# Designing a minibinder for a Cronobacter DUF2384 protein

The target is a DUF2384 domain-containing protein from Cronobacter, possibly a single domain of it: MKRAGQSSEPAHAVPLQARNRERLDALRQTVLDESRWLSAGEVSLAAGAALKNPSATANRWKQAGKVFALPVNGKDRYPAWAFDEGGQPLPSLKSILALFREKTPWTIALWFHSPNAWLGGEKPKDRLKADPQAVLDAAKAEAEGPMHG

The starting design is a 92-residue minibinder: EEVFVVVIDENDSDPVEILEKIFEVAKKEPPTASFRVGNVSIRIVRDPDTGDYTFIVISKKKIEVFILDKDEIKKKSSVEELVKEILEFVEQ

A model of the two together, with the target as the first chain:
Amino acid sequence: MKRAGQSSEPAHAVPLQARNRERLDALRQTVLDESRWLSAGEVSLAAGAALKNPSATANRWKQAGKVFALPVNGKDRYPAWAFDEGGQPLPSLKSILALFREKTPWTIALWFHSPNAWLGGEKPKDRLKADPQAVLDAAKAEAEGPMHG
Amino acid sequence: EEVFVVVIDENDSDPVEILEKIFEVAKKEPPTASFRVGNVSIRIVRDPDTGDYTFIVISKKKIEVFILDKDEIKKKSSVEELVKEILEFVEQ
Repeated sequence: MKRAGQSSEPAHAVPLQARNRERLDALRQTVLDESRWLSAGEVSLAAGAALKNPSATANRWKQAGKVFALPVNGKDRYPAWAFDEGGQPLPSLKSILALFREKTPWTIALWFHSPNAWLGGEKPKDRLKADPQAVLDAAKAEAEGPMHG
Repeated sequence: EEVFVVVIDENDSDPVEILEKIFEVAKKEPPTASFRVGNVSIRIVRDPDTGDYTFIVISKKKIEVFILDKDEIKKKSSVEELVKEILEFVEQ
């Protein structure tokens, strides 16, 4: 069984752009598999909101920059790690998302789900509750660049 | 046990600087590295099983993924090709 780095010329036989599209698709699937992704209704229910407009709470928080959503099959999906035990958005998330306001939802999701050298190799999503300032600092370094402030 | 590289650079999107940073990664072989050159943010993740390096390149609102294996990252011609592809992506 032979794969990358073992075939005589596999990297040059597949154009770089074609390999990149396939790899991006795989990374996106990993993001979806690594976390629980909540519907707008699930977000509202966890927050204790009334059921008459089950998507209103999640949408209001998204519009206020308190959480972000991935578009999955035409529906907004929200990462469970973005919420505390009471179903409220983590307080630090708004400041972090403000740094990424020009980024697509998938870029934001990939950032939170990828090992980050600024965090000693941890994923931002896994460090967010324990050390939100460290995650914010990492986001500043990548979003704004050096000596920005 | 793990070695991580964090590099901050305020230079413009200079292909020579990007190439030099990638060679630094190839030399040190960290499990992950991050650096910024101009408006390009590059995160490199090393697969410990295969030695493959995945480059996650972010510029403005775009993201792209490139891969070099453990031998390609040490070859000047391969890294030069990668840097050209990265800058073409950024230019879009």

The binder starts with its strands against target helices and loops, touching L16 to L27, E102 to A117, and the area around E142. All structures and binding effects described here are computed, not measured.

Each step mutates the reference, meaning the best design so far, and is compared with it. Mutations are always in the binder.

## Step 1: T54I

Binder T54, on strand 4, has no steady contact with the target. What does isoleucine do here?

Result: The variant ranks lower, and its placement on the target is uncertain. Contacts do not explain the loss, and the starting design remains the reference.

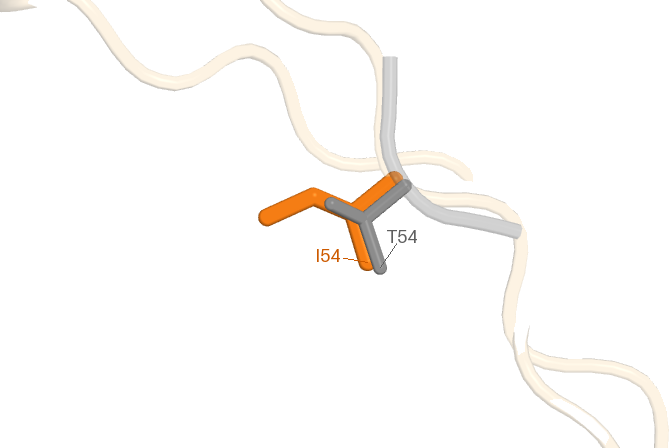
T54I overlaid on the earlier pose, with no target residue near enough to draw; close-ups show old side chains in gray, new ones in orange and target residues in blue. Here and below, any dashes link polar atoms that lie close in one sampled model; the text follows the consensus of the predictions, so the two can differ.

## Step 2: R43N

On strand 3, R43 packs against target S114 and forms a salt bridge with target E142. How does a shorter, neutral asparagine fare?

Result: The predicted gain is large, and R43N joins the reference. N43 hydrogen-bonds to E142, while binder V7, I56 and I58 gain packing on target W118, W111 and A143, respectively. The smaller side chain probably lets the sheet settle closer while keeping a polar partner for E142.

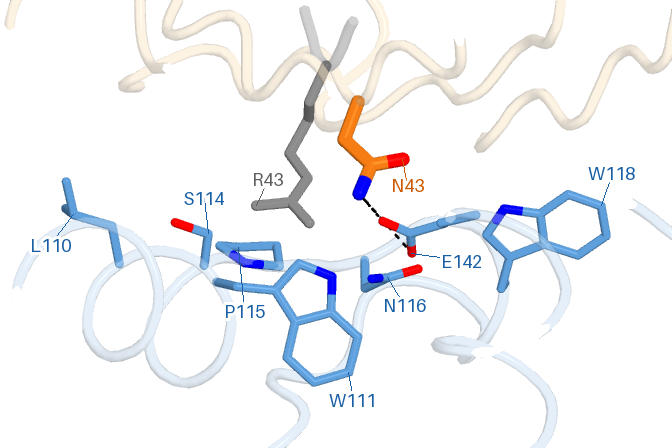
R43N with target residues including W111, S114 and E142.

## Step 3: I67V

I67, on strand 5, packs against target R23 and L24 and makes a backbone hydrogen bond to target N20. What follows from removing one carbon?

Result: This is a far poorer predicted binder. V67 keeps N20 and R23 but loses L24, and the pose shifts, breaking the bond between binder N43 and target E142. Isoleucine's extra reach may help hold the strand in place.

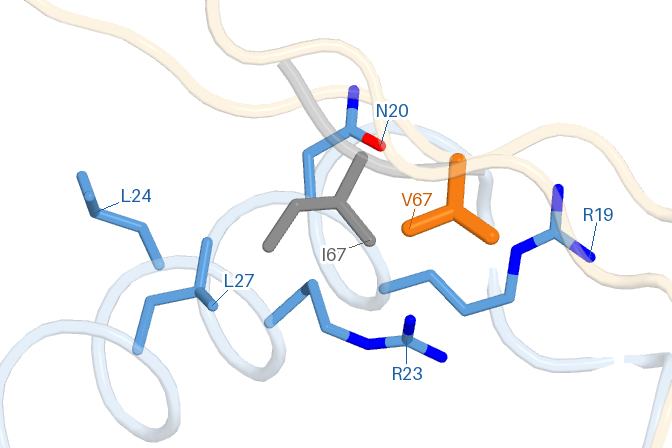
I67V with target N20, R23, L24 and L27.

## Step 4: E72D + E85N

Loop residue E72 forms salt bridges with target R19 and R23, and E85, on helix 2, packs on target L16. What happens when both are shortened?

Result: The pair ranks far lower, with no reliable pose. Aspartate may fall short of the arginines, but its effect cannot be separated from that of E85N.

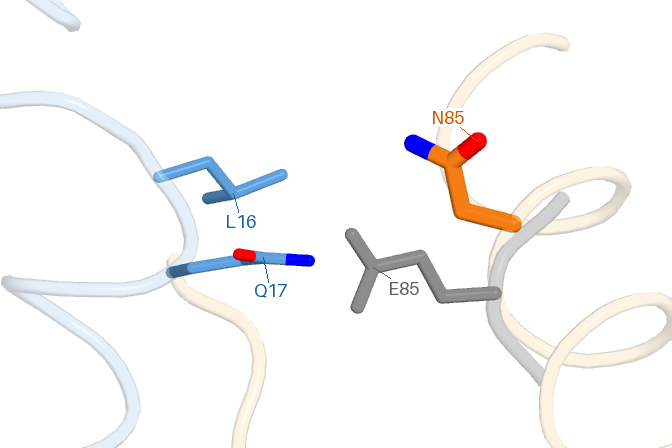
E85N with target L16 and Q17.

## Step 5: V5I + E81T

V5, on strand 1, packs on target A117 and W118. E81, on helix 2, forms a salt bridge with target R19. How do a larger hydrophobic residue and a neutral threonine fare together?

Result: A large predicted loss follows, and the binder cannot be placed with confidence. Losing the charge that pairs with R19 is a plausible cause, though this step isolates neither mutation.

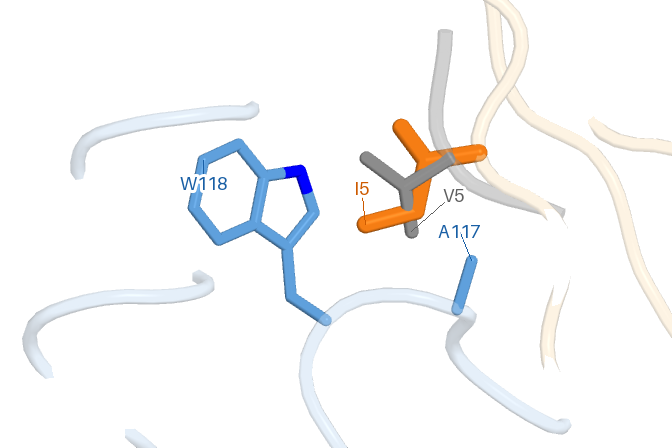
V5I with target A117 and W118.

## Step 6: S59N

S59 sits in the loop after strand 4 and makes no lasting target contact. What does asparagine change?

Result: The design ranks far lower. N59 only grazes target K103, and the pose shifts, costing binder N43 its bond to target E142 and binder I56 its packing on target W111. The larger residue may alter the loop's shape.

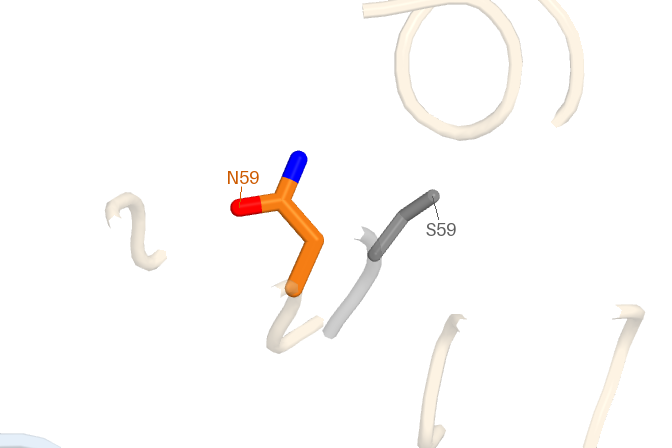
S59N, with the old binder overlaid on the new pose and no target residue near enough to draw.

## Step 7: D52Q + K62I

D52, on strand 4, has no steady target contact, while loop residue K62 packs on target E102. What comes of removing both charges?

Result: The variant is a much poorer predicted binder and lacks a dependable pose. Lysine may suit the acidic E102 better than isoleucine does, but either mutation could be responsible.

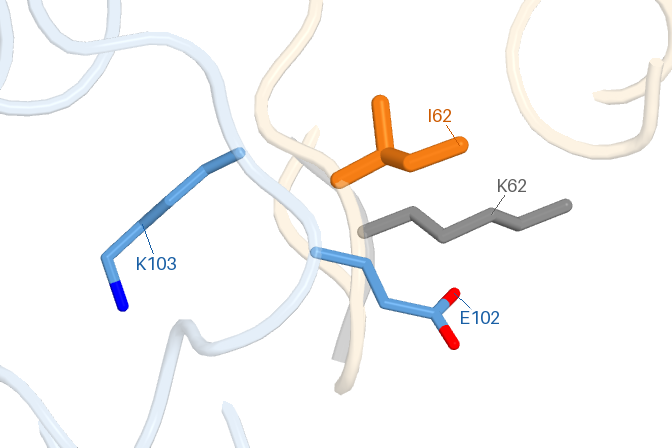
K62I overlaid on the earlier pose, with target E102 and K103.

## Step 8: E72S

E72 pairs with target R19 and R23. How does a small, uncharged serine compare?

Result: The predicted loss is large, and no clear pose emerges. This single mutation shows that E72 matters. Together with step 4, it suggests that the arginines need glutamate's charge and perhaps its length.

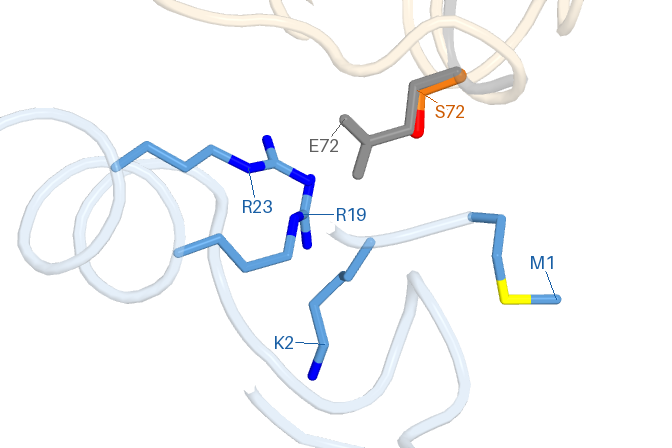
E72S overlaid on the earlier pose, with target residues including R19 and R23.

## Step 9: I56F + D69S

I56, on strand 4, packs on target W111. Loop residue D69 packs against target R23 and forms a salt bridge with it. What do an aromatic ring and a serine do?

Result: They rank far lower, leaving the pose unresolved. Phenylalanine could crowd the interface, and serine cannot form the salt bridge, so both are possible causes.

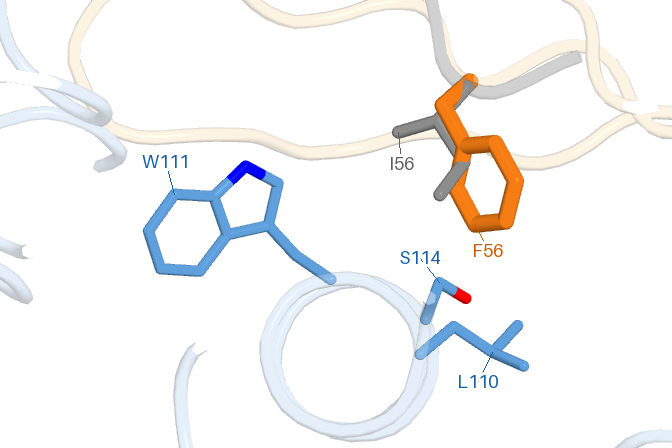
I56F overlaid on the earlier pose, with target L110, W111 and S114.

## Step 10: I42V + I63M

I42, on strand 3, makes no steady target contact. I63, on strand 5, packs on target K103, T107 and W111. How do valine and methionine fare?

Result: This is a better predicted binder, and both mutations join R43N in the reference. M63 keeps K103 and T107 and trades W111 for F100, while V42 still has no steady contact. Binder S59 and K60 gain backbone hydrogen bonds to target K103, although binder V7 loses its packing and binder R36 its bond to the target E142 backbone. Flexible methionine may fit this patch better, but neither mutation is tested alone.

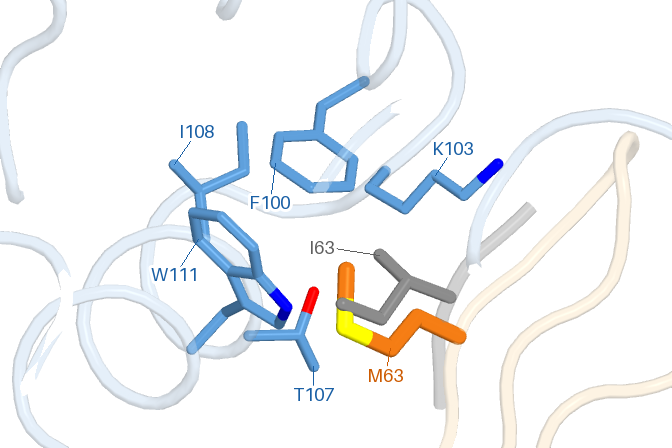
I63M with target F100, K103, T107, I108 and W111.

## Step 11: E81I

E81 forms a salt bridge with target R19. What happens with a hydrophobic residue in its place?

Result: The variant ranks far lower. I81 packs on target P10 and A13 instead, and binder E64, D69 and L82 lose contacts with target Q17, R23 and L16, respectively. The new packing apparently cannot replace the charge pair, which also fits step 5.

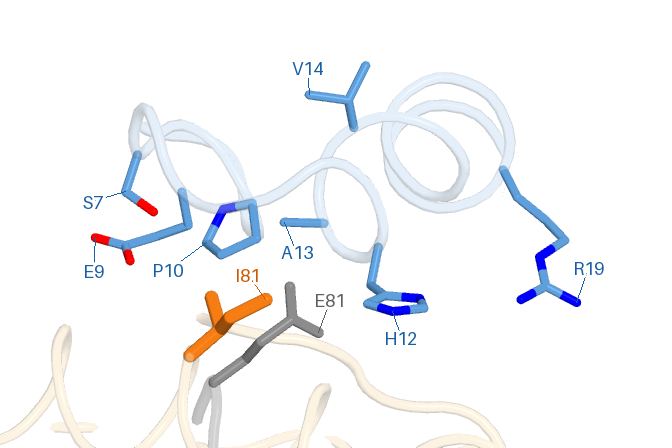
E81I with target residues including P10, A13 and R19.

## Step 12: T32N + N43H

T32, on strand 2, hydrogen-bonds to the backbone of target P115 and packs along P115, N116 and A117. N43 hydrogen-bonds to target E142. What do larger polar residues do at both positions?

Result: The predicted loss is large, with no trustworthy pose. Both sites may favor compact side chains, though the separate effects are unknown.

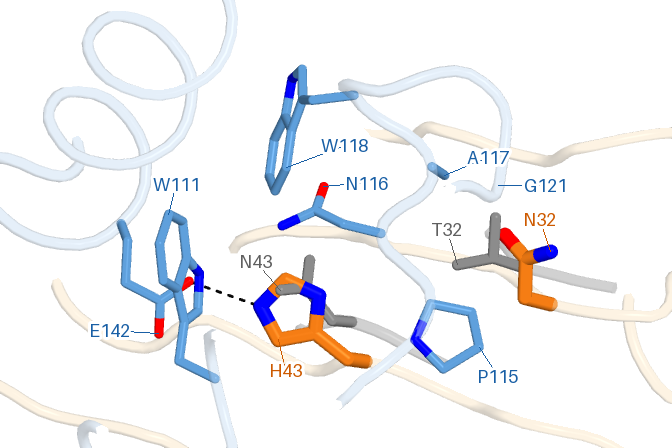
T32N + N43H with target residues including P115, N116, A117 and E142.

## Step 13: I56P + I67S

I56 now packs on target L110. I67 packs on target R23 and L24 and bonds through its backbone to target N20. How do proline and serine compare?

Result: The design is a far poorer predicted binder, and its position is uncertain. Proline tends to disrupt strands, and serine offers little hydrophobic surface. Either could account for the loss.

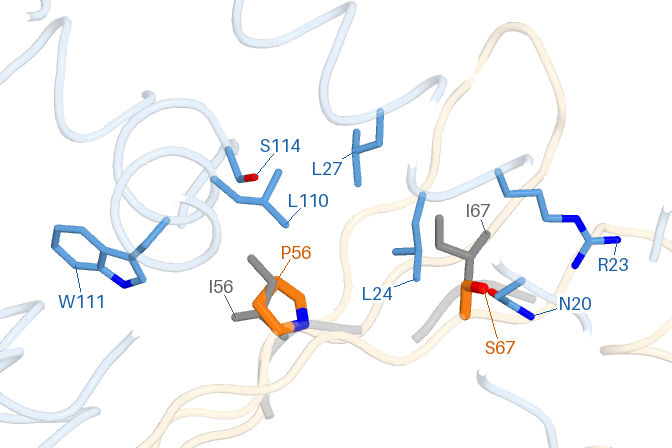
I56P + I67S overlaid on the earlier pose, with target residues including N20, R23, L24 and L110.

## Step 14: V3H + T32Y

Loop residue V3 packs on target A117 and G120, while T32 packs on target P115 to A117 and bonds to the P115 backbone. What happens when both become rings?

Result: The pair ranks far lower. H3 has no steady contact. Y32 leaves P115 to pack on target A117, G120 and G121 and bond to the G120 backbone, and binder N43 loses its bond to target E142. The rings may be too bulky to lie close against this loop, though neither is tested alone.

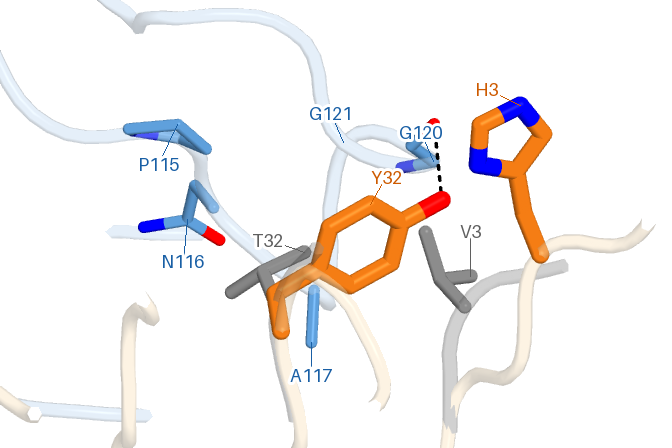
V3H + T32Y with target P115, N116, A117, G120 and G121.

## Step 15: V5I

V5 packs on target A117 and W118. What does isoleucine do by itself?

Result: The ranking is essentially unchanged, and the reference keeps valine. I5 touches the same residues, so the extra carbon seems tolerated. This points to E81T as the likelier cause in step 5, although the reference has since changed.

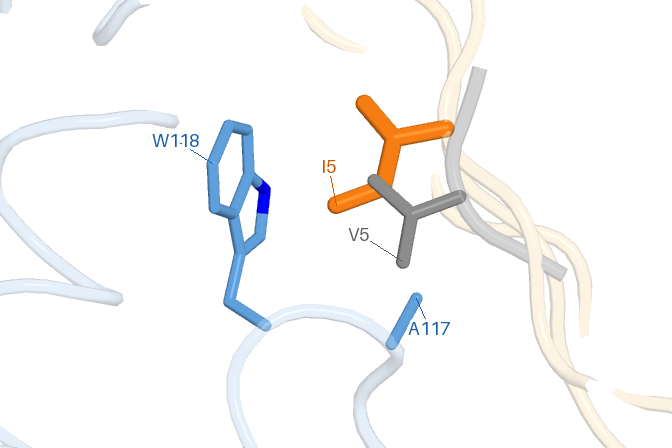
V5I with target A117 and W118.

## Step 16: S59N

S59 now makes a backbone hydrogen bond to target K103. How does asparagine fare in this setting?

Result: It brings a predicted loss. N59 keeps the bond, but binder E64 and F66 lose target Q17, while binder V65 and E85 gain contacts with target N20 and L16. As in step 6, the effect seems indirect, perhaps through loop shape.

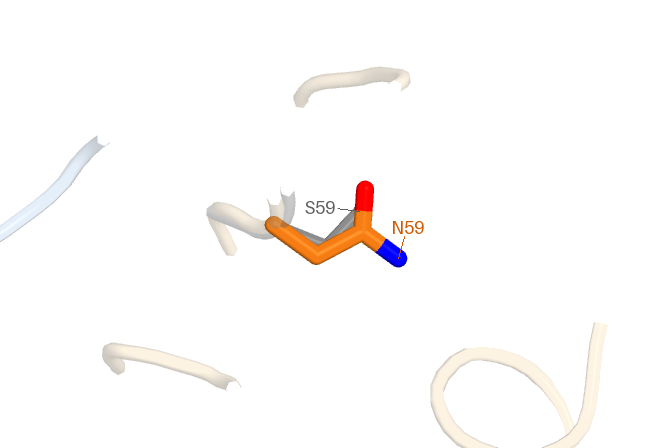
S59N, with no target residue near enough to draw.

## Step 17: R36H + L68A

R36, on strand 2, hydrogen-bonds to the backbone of target A141. L68, on strand 5, just brushes target L16 and R23. What follows from shortening both?

Result: The variant ranks far lower. H36 bonds to target W118 and packs on W118 and P146, while A68 has no steady contact. The pose shifts, and binder S59 and K60 lose their bonds to target K103. That shift may explain the loss, but it cannot be assigned to one mutation.

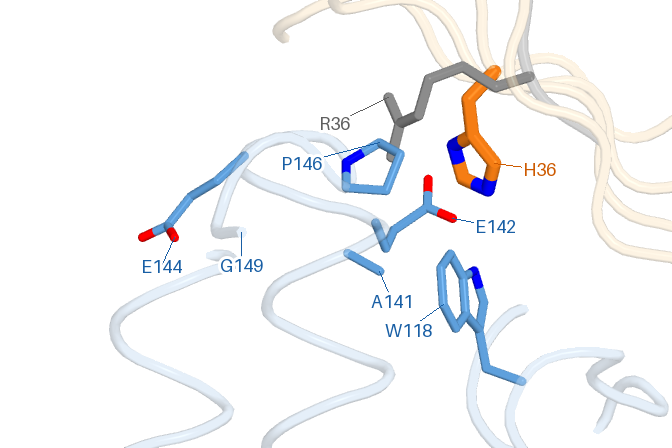
R36H with target residues including W118, A141, E142 and P146.

## The final design

The best design carries I42V + R43N + I63M. It ranks far higher than the start, and its predicted interface is confident: EEVFVVVIDENDSDPVEILEKIFEVAKKEPPTASFRVGNVSVNIVRDPDTGDYTFIVISKKKMEVFILDKDEIKKKSSVEELVKEILEFVEQ

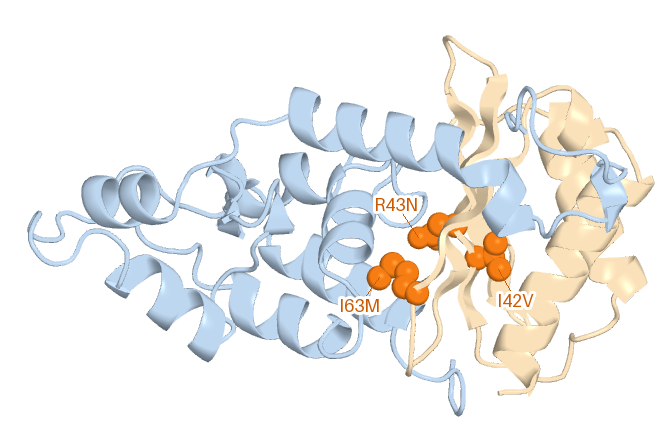
The final complex, with the target in pale blue, the binder in pale orange and side chains that differ from the start as orange spheres.

## What this target wants from a binder

The predictions favor acidic residues facing target R19 and R23. Glutamates at binder positions 72 and 81 have the clearest support, and D69 adds another salt bridge. Beside them, isoleucine at binder position 67 reaches target L24, which valine does not.

Opposite target E142, a compact hydrogen-bonding asparagine at binder position 43 is preferred to arginine. Hydrophobic side chains line the middle of the interface, with binder I56 and V65 on target L110 and binder M63 on target F100, K103 and T107. Methionine is supported only in combination with I42V.

Against target P115 to G120, the favored design keeps small residues: binder V3, T32 and V5, the last also tolerating isoleucine. Serine is preferred to asparagine at binder position 59, in the loop whose backbone bonds to target K103.

The predictions argue against removing the acidic anchors or shortening I67. Based only on paired mutations, they also discourage rings at binder positions 3, 32, 36, 43 and 56. Even positions without steady contacts, such as binder T54, can be costly to change.